# Reshaping an Antibody Surface Around a Proline and Its Charged Neighbors

A single proline, set in a loop beside an aspartate and a tryptophan, gives this site its character. It is a rigid, greasy spot on a surface otherwise rich in charge: basic residues on one helix, acidic residues on another and along the chain's end. The target was a putative pterin-4-alpha-carbinolamine dehydratase from Psychroserpens, and the binder was an antibody Fv, a heavy-chain and a light-chain variable domain.

Structures and outcomes alike were computed, not measured: a structure prediction model judged how each variant's interface compared with the baseline's.

Target sequence: MGLLTDENIEKRLLRFPDWEHRNNTLYAEFEFDNFKDCFSAMSRIAFECEAQGHHPDWTNVYNMLKISLSTHDENGVTEKDFKLADAIEAIVEVEE

Starting antibody: VH: QVQLQQSDAELVKPGASVKISCKASGYRTTRYLMHWAKQKPEQGLEWIGYIFPQKDRFKYNEKFKGKATLTADKSSSTAYMQLNSLTSEDSAVYFCKRFRTRHWGQGTTLTVSS VL: DIQMTQSPASLSVSVGETVTITCRASENDEDYTAWYQQKQGKSPQLLVYADGKRKDGVPSRFSGSGSGTQYSLKINSLQSEDFGSYYCQHIGEIPLTFGGGTRLEIK

Co-folded model of the target and the binder:
Amino acid sequence: MGLLTDENIEKRLLRFPDWEHRNNTLYAEFEFDNFKDCFSAMSRIAFECEAQGHHPDWTNVYNMLKISLSTHDENGVTEKDFKLADAIEAIVEVEE
Amino acid sequence: QVQLQQSDAELVKPGASVKISCKASGYRTTRYLMHWAKQKPEQGLEWIGYIFPQKDRFKYNEKFKGKATLTADKSSSTAYMQLNSLTSEDSAVYFCKRFRTRHWGQGTTLTVSS
Amino acid sequence: DIQMTQSPASLSVSVGETVTITCRASENDEDYTAWYQQKQGKSPQLLVYADGKRKDGVPSRFSGSGSGTQYSLKINSLQSEDFGSYYCQHIGEIPLTFGGGTRLEIK
């Protein structure tokens, strides 16, 4: 699947209540209790990115992680971005 | 390590209300999305809705609007589901669950009997 | 709302056999299906998530596949611990509808 329409993006975002569509990306911010937890989550996310072949534009400052997802070759948001957002949520939501 | 512990089974009369709790342990963040489901012995599973306490947001399956009210107390890591105006159709096992992980609560059996 | 039609409703099989359970979505909605196992007397547990990925601890004999409106869970070389009920769930849009379930019984 290629580019998603704004309507399709908003429909999917109903199950991603902390994410928003902005600047042609899916965007979220995550605050962890400390740097160690944030970095641990980033490490697990990095492995998932390699498994999916899809990578975020992200910034970490101490316990804050800001993530923007887009599909560069399509110049917008695709299902790949939502697939990665799902995986990120699973990692951030549960500490196993 | 992560565990969802639900409140005990309830036996109640028609017309009453009940509040089922789901306490999460093993959390290292204040951020989570808690889903609820209903299971009748012969009828499988129904999704009720979710609450996202971090943003004070929730969504309901239309079938359960007015029947179920989802709340949470972040300080105690406990989610709640209140069921109102109970009838025998509400007799079921109710689960809290994380959406993207294996963890479900153990279930709370609700029996509505005259 | 997306409906999930799961089949078969029940199945009697022997250890070592290969089983396929199917779910048909009422609309083509982007390949978002999850699969759960519920052993008798227990809570359901997630086996396979939307991207086809088995959750940690799920044996490799379980695999999910499908696209469009049709999805399958396959269990190769069935083991005695695999008996119980299986459910699919649509997870692409709200409401997150479950299939009717498949009871897998020992022959």

Residues are numbered sequentially along each chain, not by an antibody scheme. The proline was the target's Pro17. In the starting design, heavy-chain Leu33, Tyr50, Phe52 and Arg57 lay against it. Heavy-chain arginines faced the target's acids, while light-chain Glu93 paired with its Lys11. This design was the first baseline.

## Light-chain D29S

The variant with D29S, in CDR-L1, was predicted to bind about as tightly as the baseline, which stayed in place. Asp29 had no steady contact with the target, and neither did Ser29. Losing a negative charge there probably mattered little because nothing on the target depended on it. Small shifts elsewhere, including a lost contact between light-chain Tyr32 and the target's Arg15, did not change the overall picture.

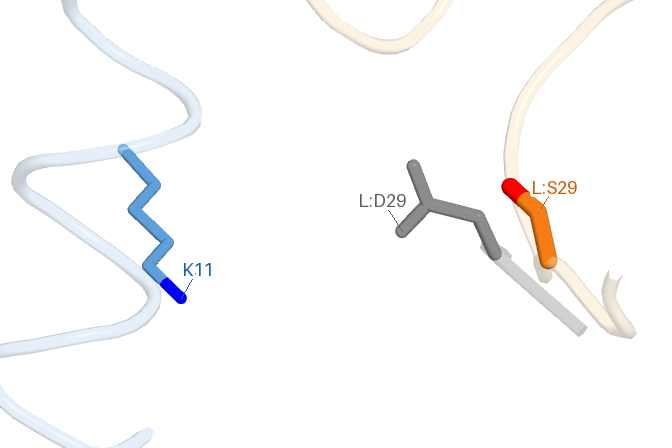
Light-chain D29S near the target's Lys11, with the old side chain in gray, the new one in orange and the target in blue. In every panel, a dashed line is a polar contact in that particular model; the discussion ignores those that don't recur across predictions.

## Heavy-chain R28M + R31L + Y50F and light-chain D51E

With these four mutations together, the variant was predicted to bind far more weakly, so the baseline was kept. Arg28 and Arg31, both in CDR-H1, had formed salt bridges with the target's Glu95 and with Asp18 and Glu89. Tyr50 had hydrogen-bonded to the backbone of Leu14, while light-chain Asp51 sat near the like-charged Glu48. The model could not place any of the replacements reliably. Loss of two positive charges facing acids is a likely contributor, but the four effects cannot be separated.

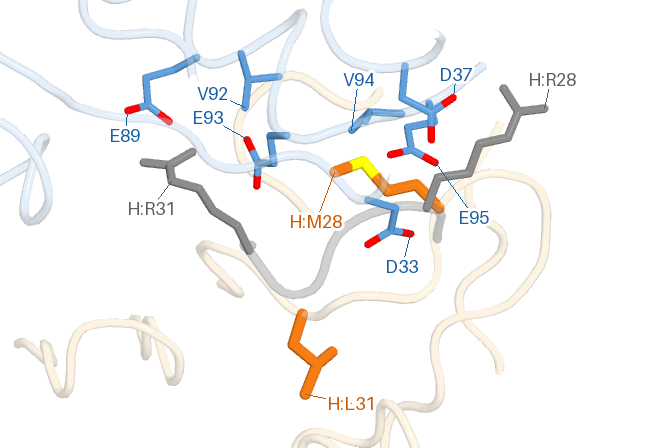
Heavy-chain R28M and R31L, laid onto the earlier pose, near the target's Glu89, Glu93 and Glu95.

## Heavy-chain L33P + F52W

The variant pairing L33P in CDR-H1 with F52W in CDR-H2 was also predicted to bind far more weakly, and neither mutation was carried forward. Leu33 and Phe52 had both rested against Pro17, with Phe52 reaching Asp18 too. Neither new residue settled into a dependable position. Proline's rigidity and tryptophan's bulk may both have disturbed a close nonpolar fit, though the pair does not show which mattered more.

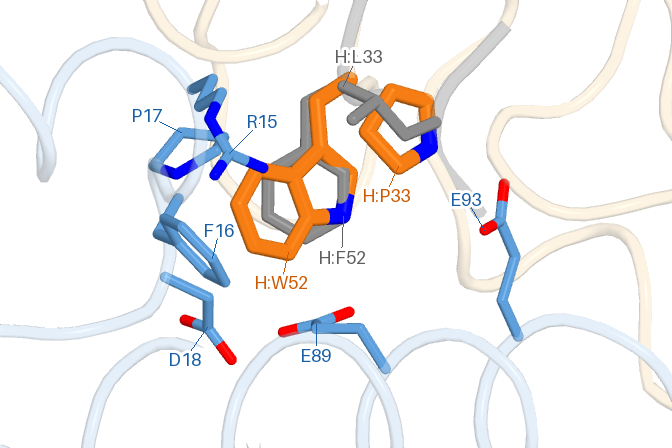
Heavy-chain L33P and F52W, laid onto the earlier pose, near the target's Pro17 and Asp18.

## Heavy-chain R28I

On its own, R28I in CDR-H1 gave a variant predicted to bind more weakly than the baseline, which remained unchanged. Arg28 had paired with the target's Glu95 through a salt bridge and a backbone hydrogen bond. Ile28 still touched Glu95 and also met the target's Phe32, but an uncharged side chain cannot replace the salt bridge, which probably explains much of the loss. Light-chain Tyr49 also lost its contacts with Asp86.

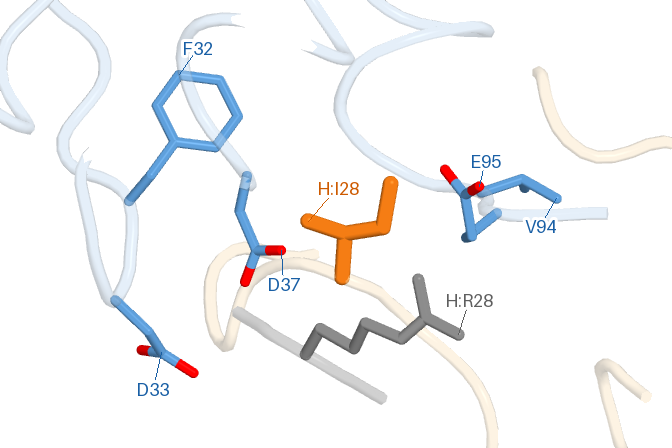
Heavy-chain R28I near the target's Phe32 and Glu95.

## Heavy-chain G26D + Y32H

Combining G26D and Y32H, both in CDR-H1, produced a variant predicted to bind far more weakly; the baseline stood. Gly26 had only grazed the target's Glu95, and Tyr32 had made no steady contact. Neither replacement could be placed with confidence. Adding an acid near Glu95 may have been unfavorable, but the old contacts do not account for so large a drop, nor can the two mutations be told apart.

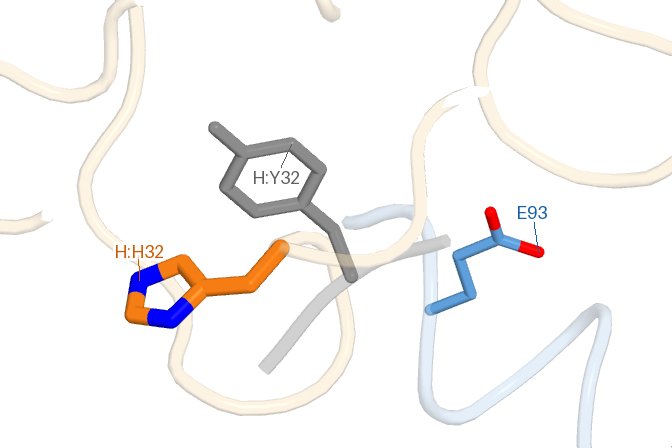
Heavy-chain Y32H, laid onto the earlier pose, near the target's Glu93.

## Heavy-chain R100Y

The variant with R100Y, in CDR-H3, was predicted to bind more tightly and became the new baseline. Arg100 had formed a salt bridge with the target's Asp86, yet it also sat close to the like-charged Arg15. Tyr100 hydrogen-bonded to both residues, lay against Asp86, Glu89, Ala90 and Glu93, and made a backbone hydrogen bond to Glu93. Tyrosine probably suited this mixed patch because it offers an aromatic face and a polar group without a repelling charge. Those contacts came despite the loss of light-chain Tyr49's contacts with Asp86.

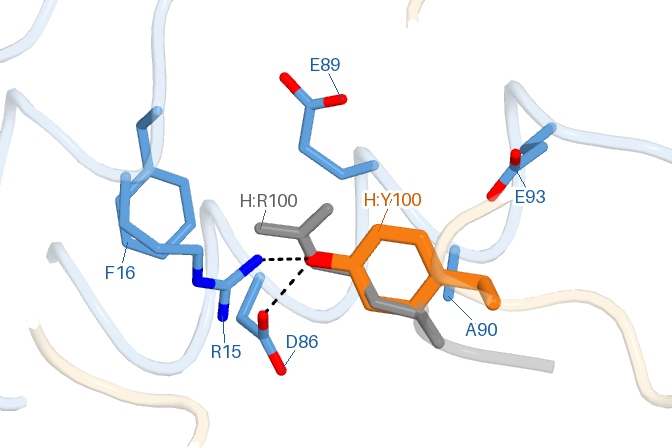
Heavy-chain R100Y near the target's Arg15, Asp86, Glu89, Ala90 and Glu93.

## Heavy-chain Y100E + light-chain E93Q

Made on the Tyr100 baseline, the variant with Y100E and E93Q was predicted to bind more weakly, so both original residues stayed. In CDR-H3, Glu100 gained a salt bridge with Arg15 but came close to the like-charged Asp86. In CDR-L3, Gln93 only skimmed Lys11, where Glu93 had formed a salt bridge. Repulsion at one site and a lost charge pair at the other are both plausible causes, and this pairing does not rank them.

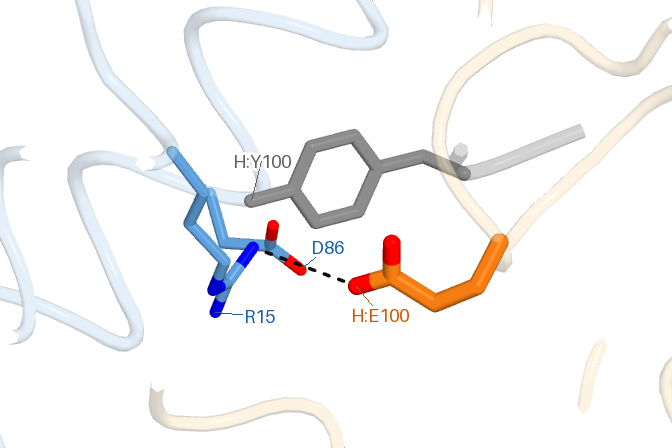
Heavy-chain Y100E near the target's Arg15 and Asp86.

## Heavy-chain T101K + light-chain E30R

Together, T101K in CDR-H3 and E30R in CDR-L1 gave a variant predicted to bind more tightly, and both entered the baseline. Thr101 had rested against the target's Glu93; Lys101 kept that contact and its side chain hydrogen-bonded to the backbone of Ala90. Light-chain Glu30 had faced the like-charged Glu79, whereas Arg30 formed a salt bridge with it, at the price of sitting near Arg12. Swapping repulsion for attraction at Glu79 probably helped, but the gain belongs to the pair.

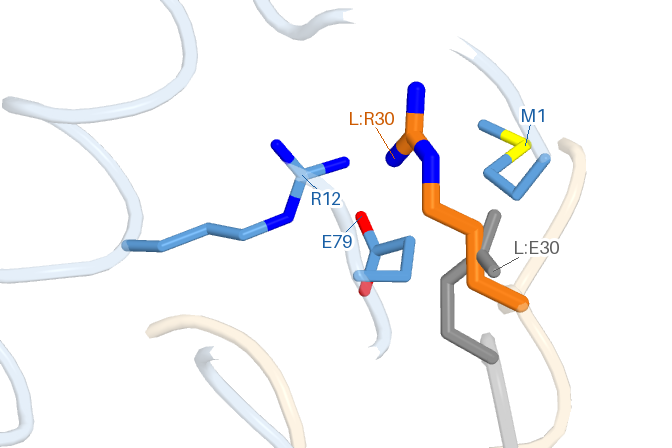
Light-chain E30R near the target's Met1, Arg12 and Glu79.

## Light-chain E93F

The variant carrying only E93F, in CDR-L3, was predicted to bind far more weakly, leaving the baseline as it was. In that baseline, Glu93 formed salt bridges with both Lys11 and Arg12 on the target. Phe93 still lay against Lys11 but contacted Arg12 no longer. An aromatic ring cannot supply the negative charge that these two basic residues had been paired with, which is the likeliest reason for the drop.

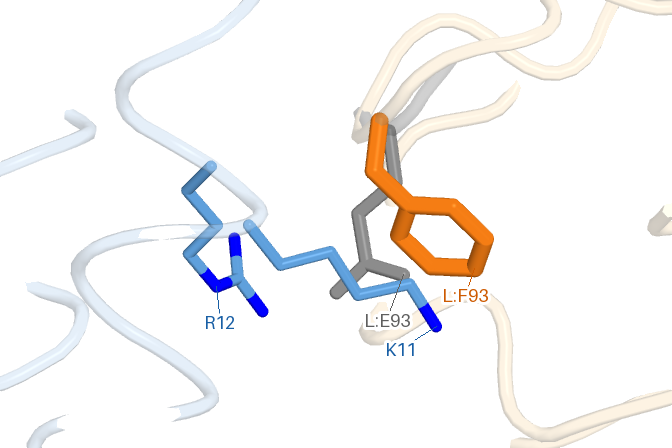
Light-chain E93F near the target's Lys11 and Arg12.

## Heavy-chain Y27V + light-chain I91V

With Y27V in CDR-H1 and I91V in CDR-L3, the variant was predicted to bind more weakly, and neither mutation was kept. Tyr27 had lightly touched Glu93, Val94 and Glu95; Val27 made no steady contact. Light-chain residue 91 kept its backbone hydrogen bond to Arg15 after the change. Valine's smaller size may have cost some contact at position 27, but the contacts explain the result only in part.

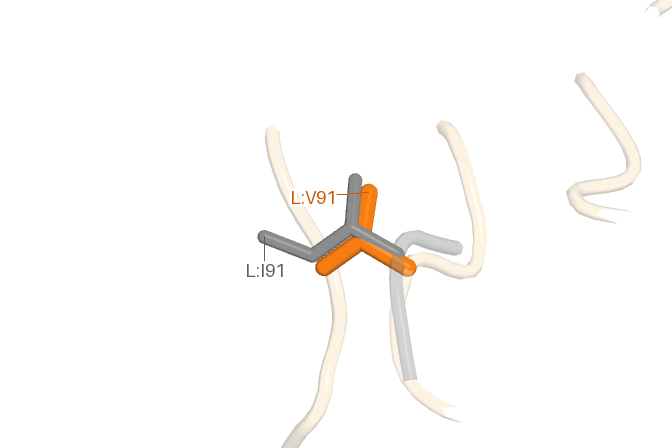
Light-chain I91V, with no target residue close enough to be drawn.

## Heavy-chain R31K

Alone, R31K in CDR-H1 yielded a variant predicted to bind far more weakly, so Arg31 remained in the baseline. Arg31 had formed salt bridges with the target's Asp18 and Glu89 and lain against Asp18 and Phe30. Lys31 kept Glu89 and Phe30 but lost Asp18. The positive charge was the same, so the shorter reach to a second acid is a reasonable, though incomplete, explanation.

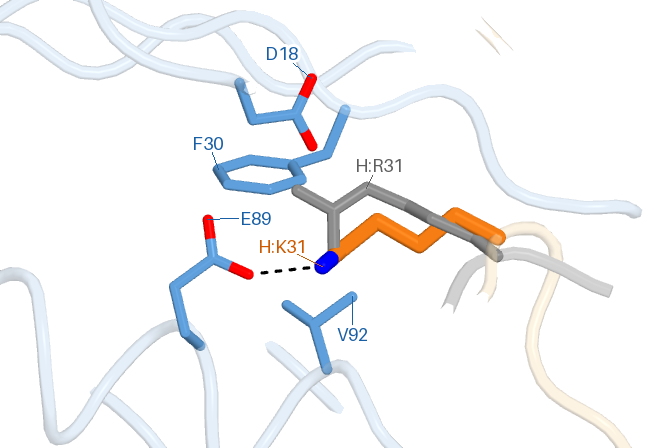
Heavy-chain R31K near the target's Asp18, Phe30 and Glu89.

## Light-chain L96Y

The L96Y variant, changed only in CDR-L3, was predicted to bind far more weakly, and Leu96 was retained. Leu96 had made just slight contact with the target's Arg15, and the model could not position Tyr96 reliably. Tyrosine is larger and more polar than leucine, which may have been poorly tolerated, but the contacts themselves do not explain the size of the loss.

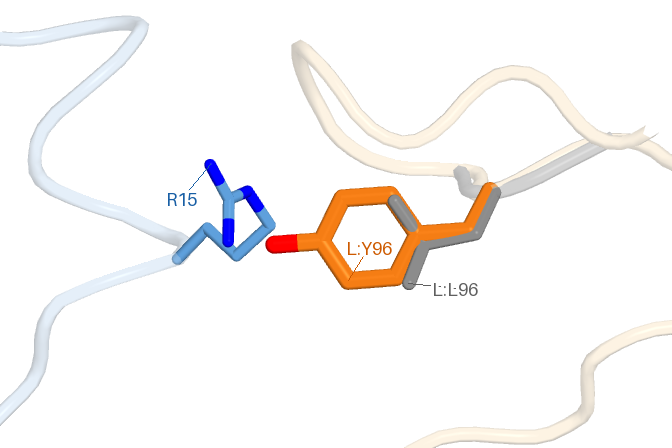
Light-chain L96Y, laid onto the earlier pose, near the target's Arg15.

## Heavy-chain Y27R + R31K + L33I and light-chain Y32W

This four-mutation variant was predicted to bind more tightly, and all four mutations joined the baseline. In CDR-H1, Arg27 formed a salt bridge with the target's Asp37, a partner previously held by Arg28. Lys31 gave up both of Arg31's salt bridges and merely brushed Phe30, while Ile33 stayed against Pro17. In CDR-L1, Trp32 kept Tyr32's hydrogen bond to Glu79 and added contacts with Phe16, Phe82, Lys83 and Asp86. Trp32's larger aromatic surface probably contributed, but no single mutation can be credited.

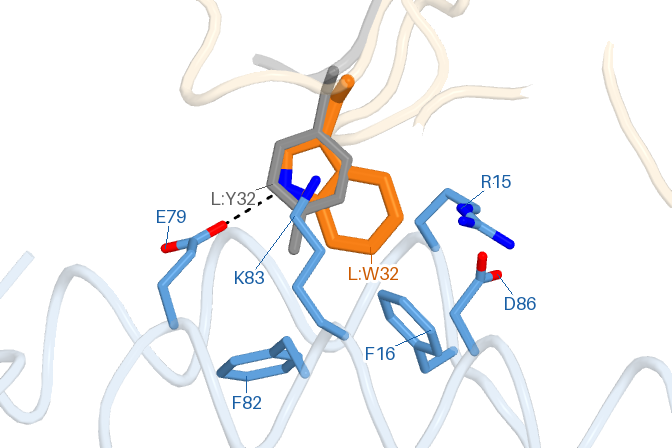
Light-chain Y32W near the target's Phe16, Glu79, Phe82, Lys83 and Asp86.

## Heavy-chain I33F and light-chain A50Q + I91L + I94R

The variant with these four mutations was predicted to bind far more weakly, so none was carried forward. Heavy-chain Ile33 had rested on Pro17, and light-chain Ile94 on Leu14 and Arg15. Light-chain Ala50 had only grazed Lys83, and Ile91 had made a backbone hydrogen bond to Arg15. None of the new residues was placed dependably. Putting Arg94 near the basic Arg15 may have added repulsion, but the combination leaves the cause open.

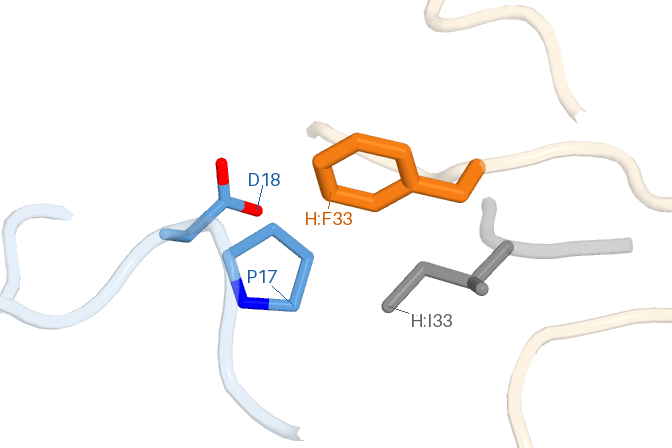
Heavy-chain I33F near the target's Pro17 and Asp18.

## Heavy-chain R27Y + F99Q + K101G and light-chain R30Y

With all four mutations in place, the variant was predicted to bind more weakly, and the baseline was unchanged. It lost salt bridges from heavy-chain Arg27 to Asp37, heavy-chain Lys101 to Glu95 and light-chain Arg30 to Glu79. Gln99 hydrogen-bonded to the backbone of Arg15, where Phe99 had lain against that residue. Removing three positive charges that faced acids is the likeliest common thread, though their shares are unknown.

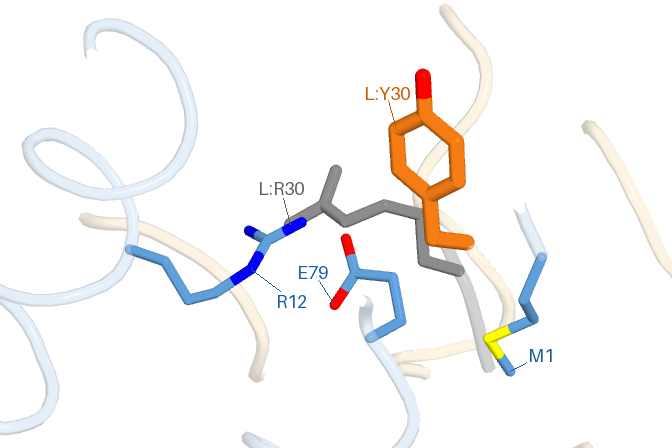
Light-chain R30Y near the target's Met1, Arg12 and Glu79.

## The overall best design

The best design was the baseline carrying heavy-chain Y27R + R31K + L33I + R100Y + T101K and light-chain E30R + Y32W. It was predicted to bind far more tightly than the starting antibody.

Final antibody: VH: QVQLQQSDAELVKPGASVKISCKASGRRTTKYIMHWAKQKPEQGLEWIGYIFPQKDRFKYNEKFKGKATLTADKSSSTAYMQLNSLTSEDSAVYFCKRFYKRHWGQGTTLTVSS VL: DIQMTQSPASLSVSVGETVTITCRASENDRDWTAWYQQKQGKSPQLLVYADGKRKDGVPSRFSGSGSGTQYSLKINSLQSEDFGSYYCQHIGEIPLTFGGGTRLEIK

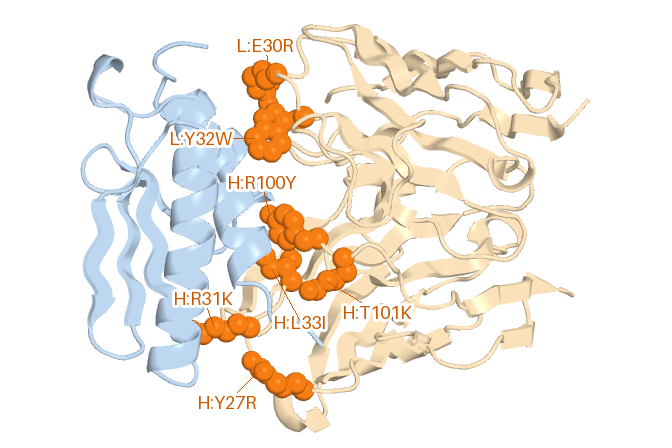
The whole final complex, with the target in pale blue, the binder in pale orange and the side chains that differ from the start as orange spheres.

## What this target wanted from a binder

The predictions favored a nonpolar patch around Pro17: heavy-chain Leu or Ile at 33 and Phe at 52. Pro or Phe at 33 and Trp at 52 appeared only in weaker combinations, so their separate costs remain uncertain.

At heavy-chain position 100, tyrosine was the clearest choice, favored over arginine in a direct comparison. It bridged a patch holding both Arg15 and Asp86, where glutamate, tested with another mutation, fared worse.

Charge matching was the broader theme. Light-chain position 93 favored glutamate opposite Lys11 and Arg12; phenylalanine was clearly disfavored. Positive residues suited heavy-chain positions 27 and 101 and light-chain position 30, which faced Asp37, Glu95 and Glu79, but that support came from combined mutations. Arg28 outperformed isoleucine in the starting context. At heavy-chain position 31, lysine was costly alone yet accepted alongside three other changes, so its value depended on its surroundings.

On the light chain, Trp32 offered broad aromatic contact, again within a group, and Leu96 was best left alone. The predictions advised against removing well-paired charges, placing like charges together, or assuming that a residue with few contacts could be changed freely.